How can a binder grip a largely helical surface where greasy side chains lie among charged and polar ones? It must cover the former without stranding the latter away from water or a partner. Here the target is a hemerythrin from Gammaproteobacteria, and the binder is a nanobody. All structures and binding outcomes are computational estimates, and none has been measured.

Target sequence: MPLITWSKDLSVGIESIDQQHKELISIINTLNDAMSLEDPRDIFRKSFTDLTQYTKKHFAYEEELFEKYGYQENIEHKRQHDELIVQLNELKDKFDHYQMDMTEQVMQFLKDWLTYHIQKSDKDYSQFLISCGAK

Starting nanobody: QVQLVESGGGLVQAGGSLRLSCAASGSFLFIIDMGWYRQAPGKQREVVATSRGSFLTDYADSVKGRFTISRDNDKNTVDLQMNNLKPEDTADYYCRARALLESGNIEDYWGQGTQVTVSS

A model of the two together, with the target as the first chain:
């Protein structure tokens, strides 16, 4: 069973954004699957790099939509994105410098890090962007 | 490994306001969430408000619209602004934090509590 299974509860109703969320989920699931490997560190390092880079790309995509359509909570949502990036960078930095063990609790943190943002913050823009024709 | 220190409690008349503050210090990667709980005499401890990060907030129904939780991630503090206080808000108020430690473990920490008394 993957750590995060896509469900309708995670959809924001915008296909382009849902596909990017599915990609973020896939990267986190790859990290989690590597926990069972004998020598997972190269996969962990690559997956953390992929997660960091794709998260920045995805947040930029959302922020460009906010600017394009004039989403009024744009500044607050960007602040949330910046906080999430800081958390992810700190986690990656500690991992890269052997200052953190990868555990099931760290994986639970990453699951919650993504899914709570989607469910609590990304859904706030859903009705507005859909009404503007975002796809 | 983490210490929580509350401040800001006291005596206030009904309709008044108080601001509670809690600071986390010690050894951790970061604080996942912080919140305020309260325990009135003869009752079980209950959640008042929580904040995950600086933006995902939740409130008990009894305090919605009157209390505001806010968090400063740089200082690792969480504040509870309590407005329009009622005698029913009289309780010991406790700060709670969940921290991700460098060991990769997530652990709960509690403050010592601060007393809030609301007189009628």
């Amino acid at each position: 069973m993957p750590l995060i299974t896509w469900s309708k509860d995670l959809s924001v109703g915008i296909e382009s954004i849902d596909q990017q969320h599915k990609e973020l989920i896939s990267i986190i699931n790859t990290l989690n699957d590597a926990m069972s490997l004998e020598d997972p560190r190269d996969i962990f390092r690559k997956s953390f790099t992929d997660l960091t880079q794709y998260t920045k790309k995805h947040f930029a995509y959302e922020e460009e939509l906010f600017e394009k359509y004039g989403y009024q909570e744009n500044i607050e949502h960007k602040r949330q994105h910046d906080e999430l990036i800081v958390q992810l960078n700190e986690l990656k930095d500690k991992f890269d410098h052997y200052q953190m063990d990868m555990t099931e609790q760290v994986m639970q943190f990453l699951k919650d890090w993504l899914t709570y943002h989607i469910q609590k913050s990304d859904k706030d823009y859903s009705q507005f962007l859909i009404s503007c024709g975002a796809k | 490994q983490v210490q929580l220190v509350e401040s800001g409690g006291g005596l206030v008349q009904a309709g008044g306001s108080l601001r509670l503050s809690c600071a986390a210090s010690g050894s951790f990667l970061f604080i996942i969430d912080m919140g305020w709980y309260r325990q009135a005499p003869g009752k079980q401890r209950e959640v008042v408000a929580t904040s995950r990060g600086s933006f995902l907030t939740d409130y008990a129904d009894s305090v919605k619209g009157r209390f505001t939780i806010s968090r400063d991630n740089d200082k690792n503090t969480v504040d509870l602004q309590m407005n329009n206080l009622k005698p029913e808000d009289t309780a010991d108020y406790y700060c709670r934090a969940r921290a991700l430690l460098e060991s990769g473990n997530i652990e709960d920490y509690w403050g010592q509590g601060t007393q809030v008394t609301v007189s009628s």

Numbering is sequential along each chain, not by an antibody scheme. Mutations are made in the template, the best nanobody so far, and carry forward only when a design replaces it.

What follows from F to Y at position 30 and G to A at position 104?

Result: Predicted affinity decreases sharply. In the template, binder F30 rests on target F109, and binder G104 makes a backbone hydrogen bond to target T103. The added hydroxyl or methyl may crowd these contacts, but no reliable binding arrangement emerges to inspect.

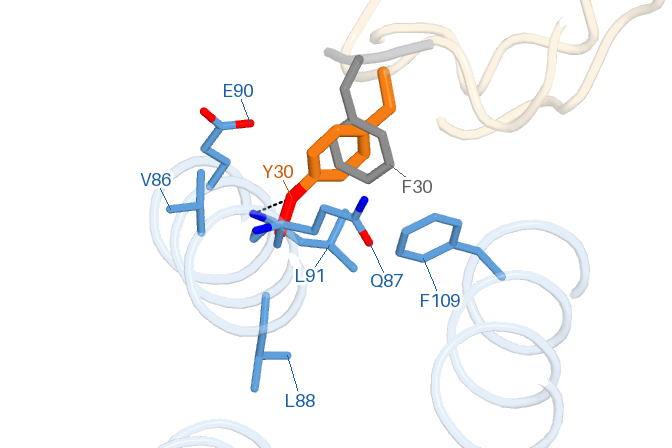
F to Y at position 30, with the old side chain gray, the new orange, and target residues including L91 and F109 blue. Throughout, dashed lines are the polar contacts of just the one model drawn; the text follows the consensus of the predictions, so the two can differ.

What about S to P at position 54, F to R at 55 and I to A at 106?

Result: Predicted affinity increases, making this the template. In CDR2, proline gives up hydrogen bonding to target E83, while arginine trades packing on target Q80, E83 and L84 for a salt bridge to D124 and a hydrogen bond to the K120 backbone. Alanine keeps the contacts with target Q105, and binder F30 gains target Q87 and L91. No single mutation can be credited.

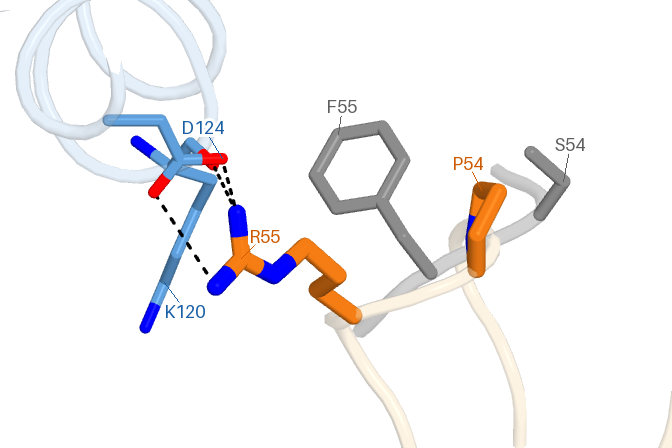
F to R at position 55 and S to P at 54 near target K120 and D124, with the old binder overlaid on the new pose.

How does CDR3 respond to E to D at position 102 and N to S at 105?

Result: Predicted affinity is essentially unchanged, and the template stays. The shorter acid loses the salt bridge to target K94, suggesting that this bridge is dispensable. Binder residue 105 only grazes the target either way.

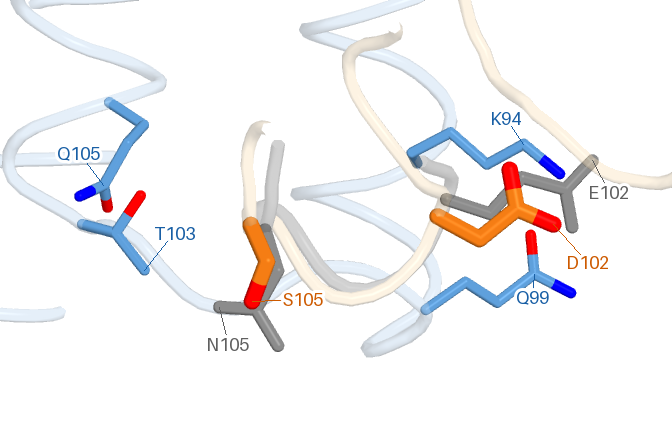
E to D at position 102 and N to S at 105, near target K94 and Q105.

What happens with R to E at position 52, L to M at 100 and A to K at 106?

Result: There is a large decrease in predicted affinity, with no dependable pose. Binder R52 pairs with target D112 in the template, so an acid here may be repelled. The other mutations could disturb packing on target F109 and Q105.

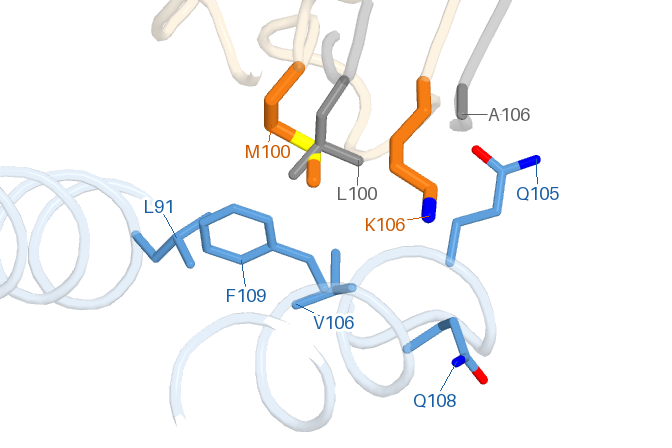
L to M at position 100 and A to K at 106, near target Q105 and F109.

And L to M at position 100 with S to N at 103?

Result: Predicted affinity increases, and both mutations carry forward. Where leucine touches target F109, flexible methionine also reaches L91 and V106, plausibly filling this greasy patch better. Asparagine loses serine's backbone hydrogen bond to target D101. Elsewhere, binder R55 gains a salt bridge to target E73, while binder R52 loses target D112.

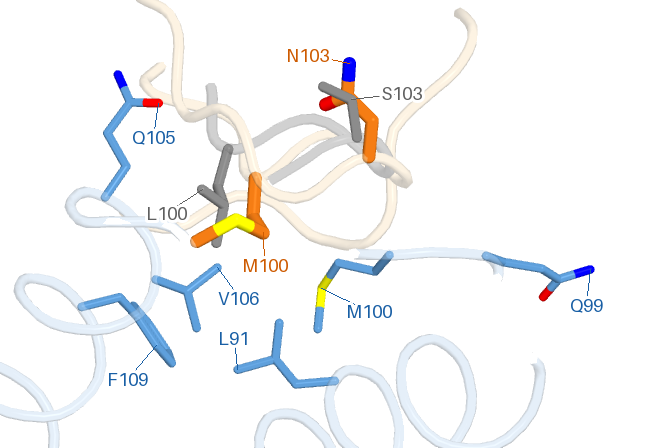
L to M at position 100 and S to N at 103, near target L91, V106 and F109.

How does CDR1 take L to D at position 29 and F to A at 30?

Result: Predicted affinity decreases steeply, and the binder cannot be placed reliably. Both original residues cover target E90 and L91, so adding charge and removing a ring probably strips away hydrophobic packing.

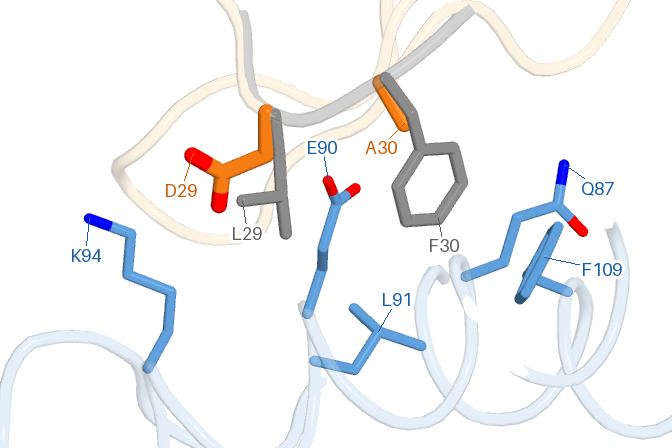
L to D at position 29 and F to A at 30, overlaid on the earlier pose near target E90 and L91.

What comes of L to F at position 29 and R to K at 52?

Result: Predicted affinity decreases greatly. In the template, leucine lies against target E90, L91 and K94, and arginine against Y116. A ring may be too bulky at position 29, but without a trustworthy pose the cause stays open.

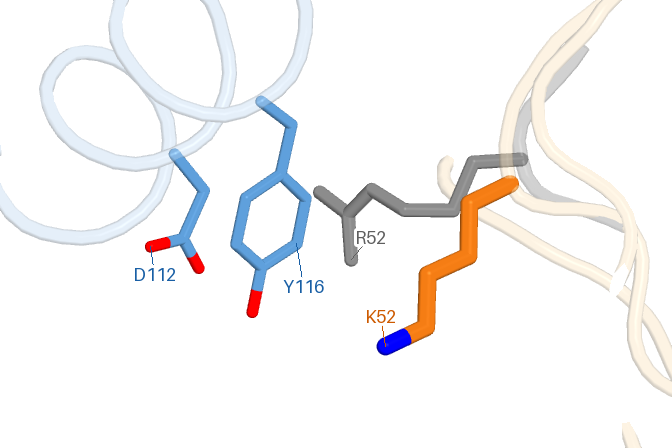
R to K at position 52, overlaid on the earlier pose near target D112 and Y116.

What about F to L at position 30 and G to F at 104?

Result: Again predicted affinity decreases sharply, leaving no clear pose. Leucine may not replace the ring's reach across target Q87, E90, L91 and F109, and phenylalanine may obstruct the backbone's approach to target T103.

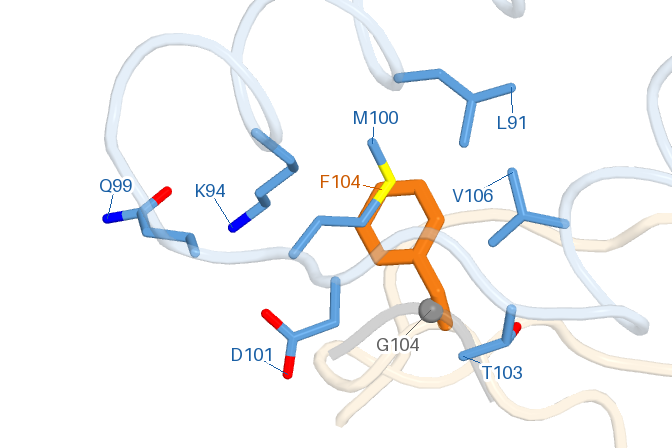
G to F at position 104, near target D101, T103 and V106.

How do M to I at position 100 and N to S at 105 fare?

Result: The decrease in predicted affinity is large, and the pose uncertain. Serine is tolerated in an earlier pairing, so suspicion falls on isoleucine, whose branched shape may fit target L91, V106 and F109 poorly.

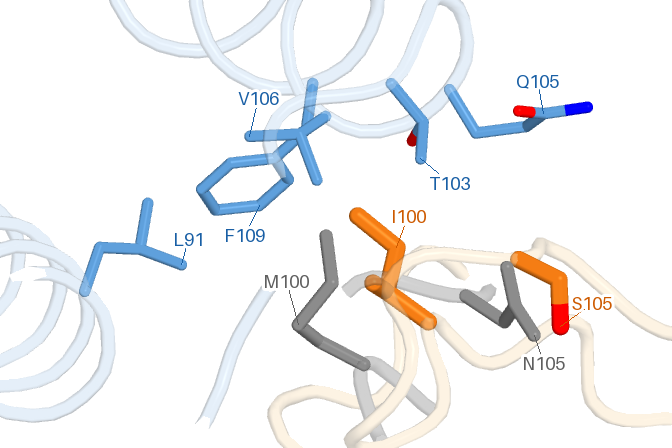
M to I at position 100 and N to S at 105, near target Q105, V106 and F109.

What follows from L to I at position 29 and R to G at 55?

Result: Predicted affinity increases, giving a new template. Isoleucine keeps target E90 and K94 and exchanges L91 for target M100. Glycine forfeits the salt bridges to target E73 and D124, while binder P54 gains target L84. The loop may settle better, but with further contacts lost elsewhere, the gain is not readily explained.

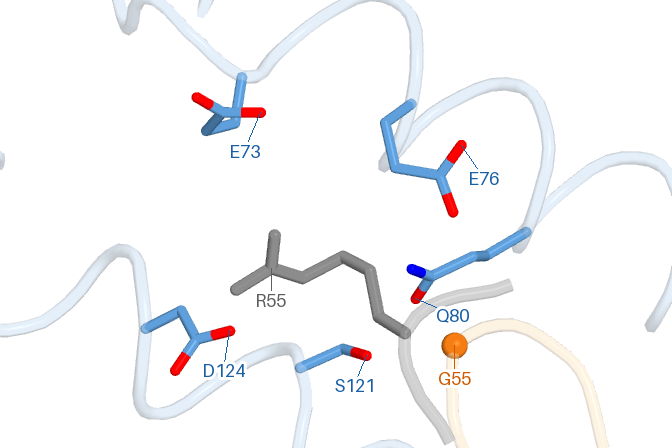
R to G at position 55, near target E73, E76 and D124.

What happens with L to F at position 56 and T to I at 57?

Result: Predicted affinity decreases. Phenylalanine meets target Y116 and K120 as leucine does, and binder residue 57 makes no lasting contact in either form. The contacts do not explain the loss.

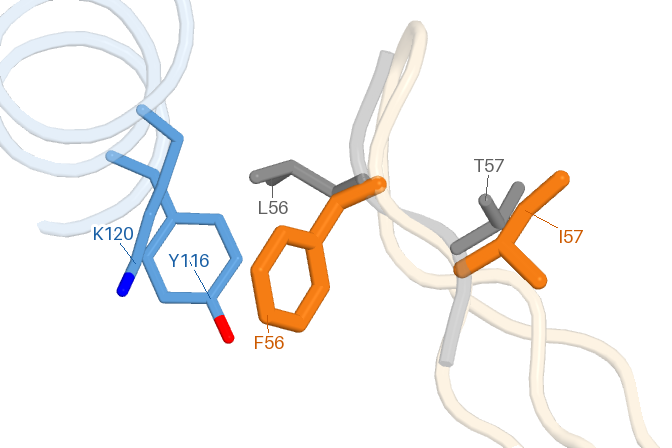
L to F at position 56 and T to I at 57, near target Y116 and K120.

And F to Y at position 30 with G to R at 104?

Result: Predicted affinity decreases heavily, with no credible pose. As before, packing around target F109 or the backbone bond to target T103 may suffer, and the two cannot be separated.

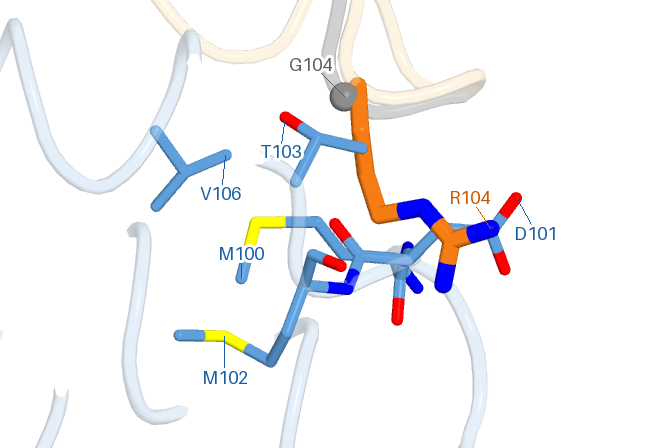
G to R at position 104, overlaid on the earlier pose near target D101 and T103.

What does G to A at position 53 do alongside L to F at 56?

Result: Predicted affinity holds about level, so the template stays. Alanine and binder R52 gain packing on target Y116, while the new ring keeps Y116 and swaps target K120 for Q119. Added contact need not mean a better design.

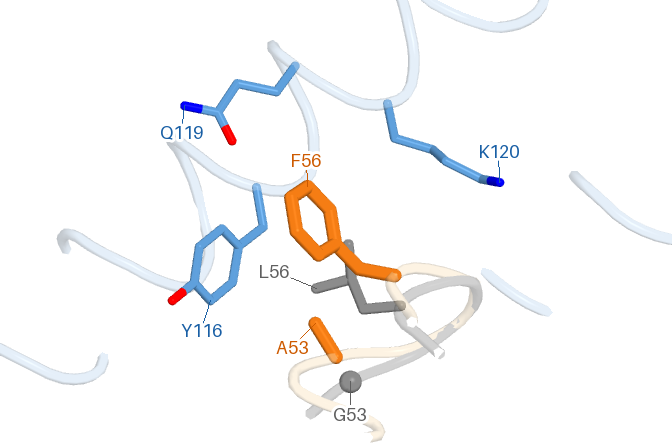
G to A at position 53 and L to F at 56, near target Y116, Q119 and K120.

How about R to K at position 52 and T to I at 57?

Result: Predicted affinity barely moves, and neither is kept. Arginine only brushes target Y116 in this template, and neither new residue holds a contact. This hints that phenylalanine at 29 causes the earlier loss involving lysine, although the templates differ.

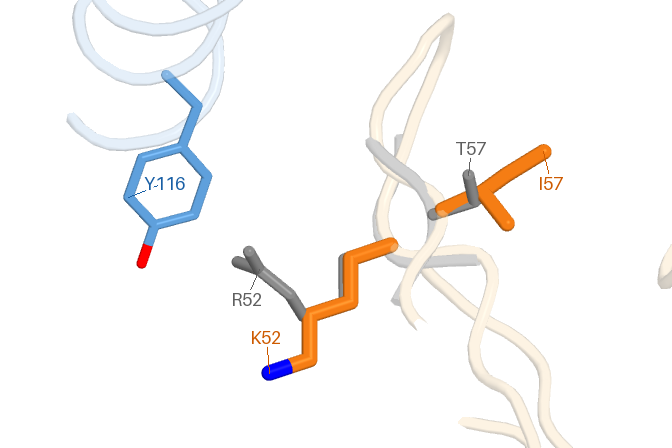
R to K at position 52 and T to I at 57, with target Y116.

What comes of I to Q at position 31 and M to F at 100?

Result: Predicted affinity decreases sharply, and the pose is unresolved. Binder I31 merely skims target Q87, so the likelier cause is a rigid ring where methionine fits against target V106 and F109.

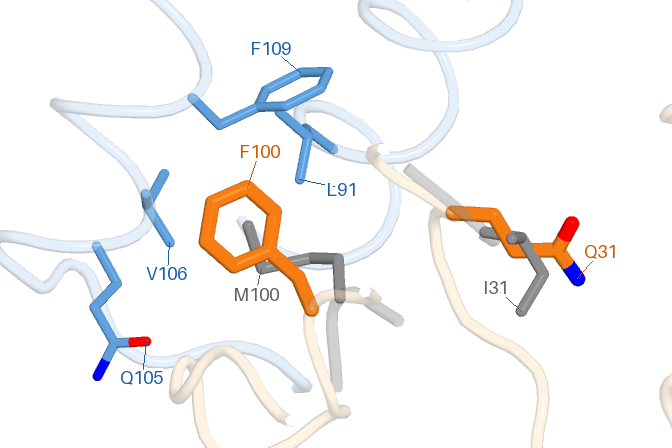
I to Q at position 31 and M to F at 100, overlaid on the earlier pose with target V106 and F109.

What about F to Y at position 30 and I to E at 32?

Result: A large decrease in predicted affinity follows, without a reliable pose. Both original side chains lean on target F109, where burying a hydroxyl or a charge is probably costly.

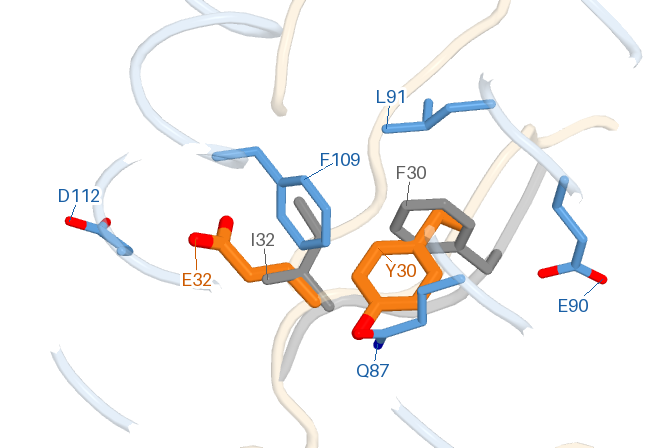
F to Y at position 30 and I to E at 32, near target F109 and D112.

How do G to H at position 55 and E to Q at 102 fare?

Result: Predicted affinity decreases. Histidine adds packing and a hydrogen bond to target Q80, while glutamine replaces the salt bridge to target K94 with a backbone bond to D101. Losing that bridge seems harmless earlier, so the contacts offer no clear explanation.

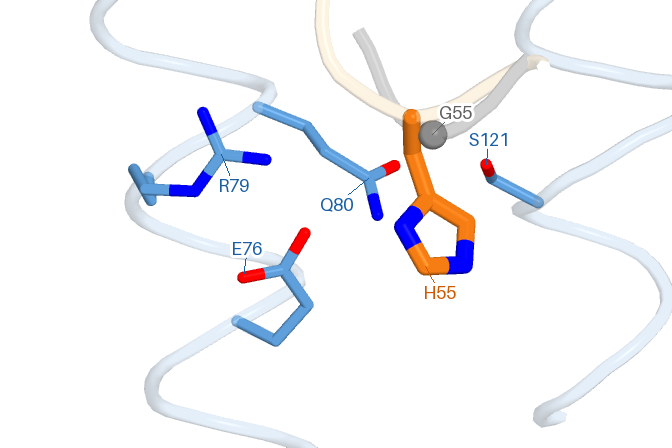
G to H at position 55, near target E76, R79 and Q80.

The best design carries L to I at position 29, S to P at 54, F to G at 55, L to M at 100, S to N at 103 and I to A at 106. Its predicted affinity is far above the starting nanobody's, and its modelled interface is moderately confident.

Final sequence: QVQLVESGGGLVQAGGSLRLSCAASGSFIFIIDMGWYRQAPGKQREVVATSRGPGLTDYADSVKGRFTISRDNDKNTVDLQMNNLKPEDTADYYCRARAMLENGNAEDYWGQGTQVTVSS

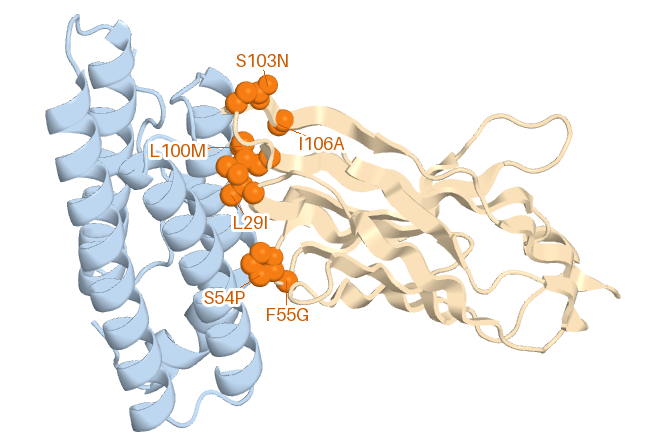
The final complex, with the target pale blue, the binder pale orange and side chains that differ from the start as orange spheres.

The predictions favor a closely fitted hydrophobic center: binder F30, I32 and M100 around target F109, with an aliphatic residue at 29 against target E90 and K94. Beside it, they favor compact P54 and G55 near target Q80, and binder L56 on target Y116 and K120. Hydrogen bonds from the backbones of binder G104 and A106 hold target T103 and Q105, while salt bridges appear more negotiable. The predictions disfavor replacing F30, enlarging G104, acids at 29, 32 or 52, rings at 29 or 100, and isoleucine at 100, although each warning comes from mutations made in combination.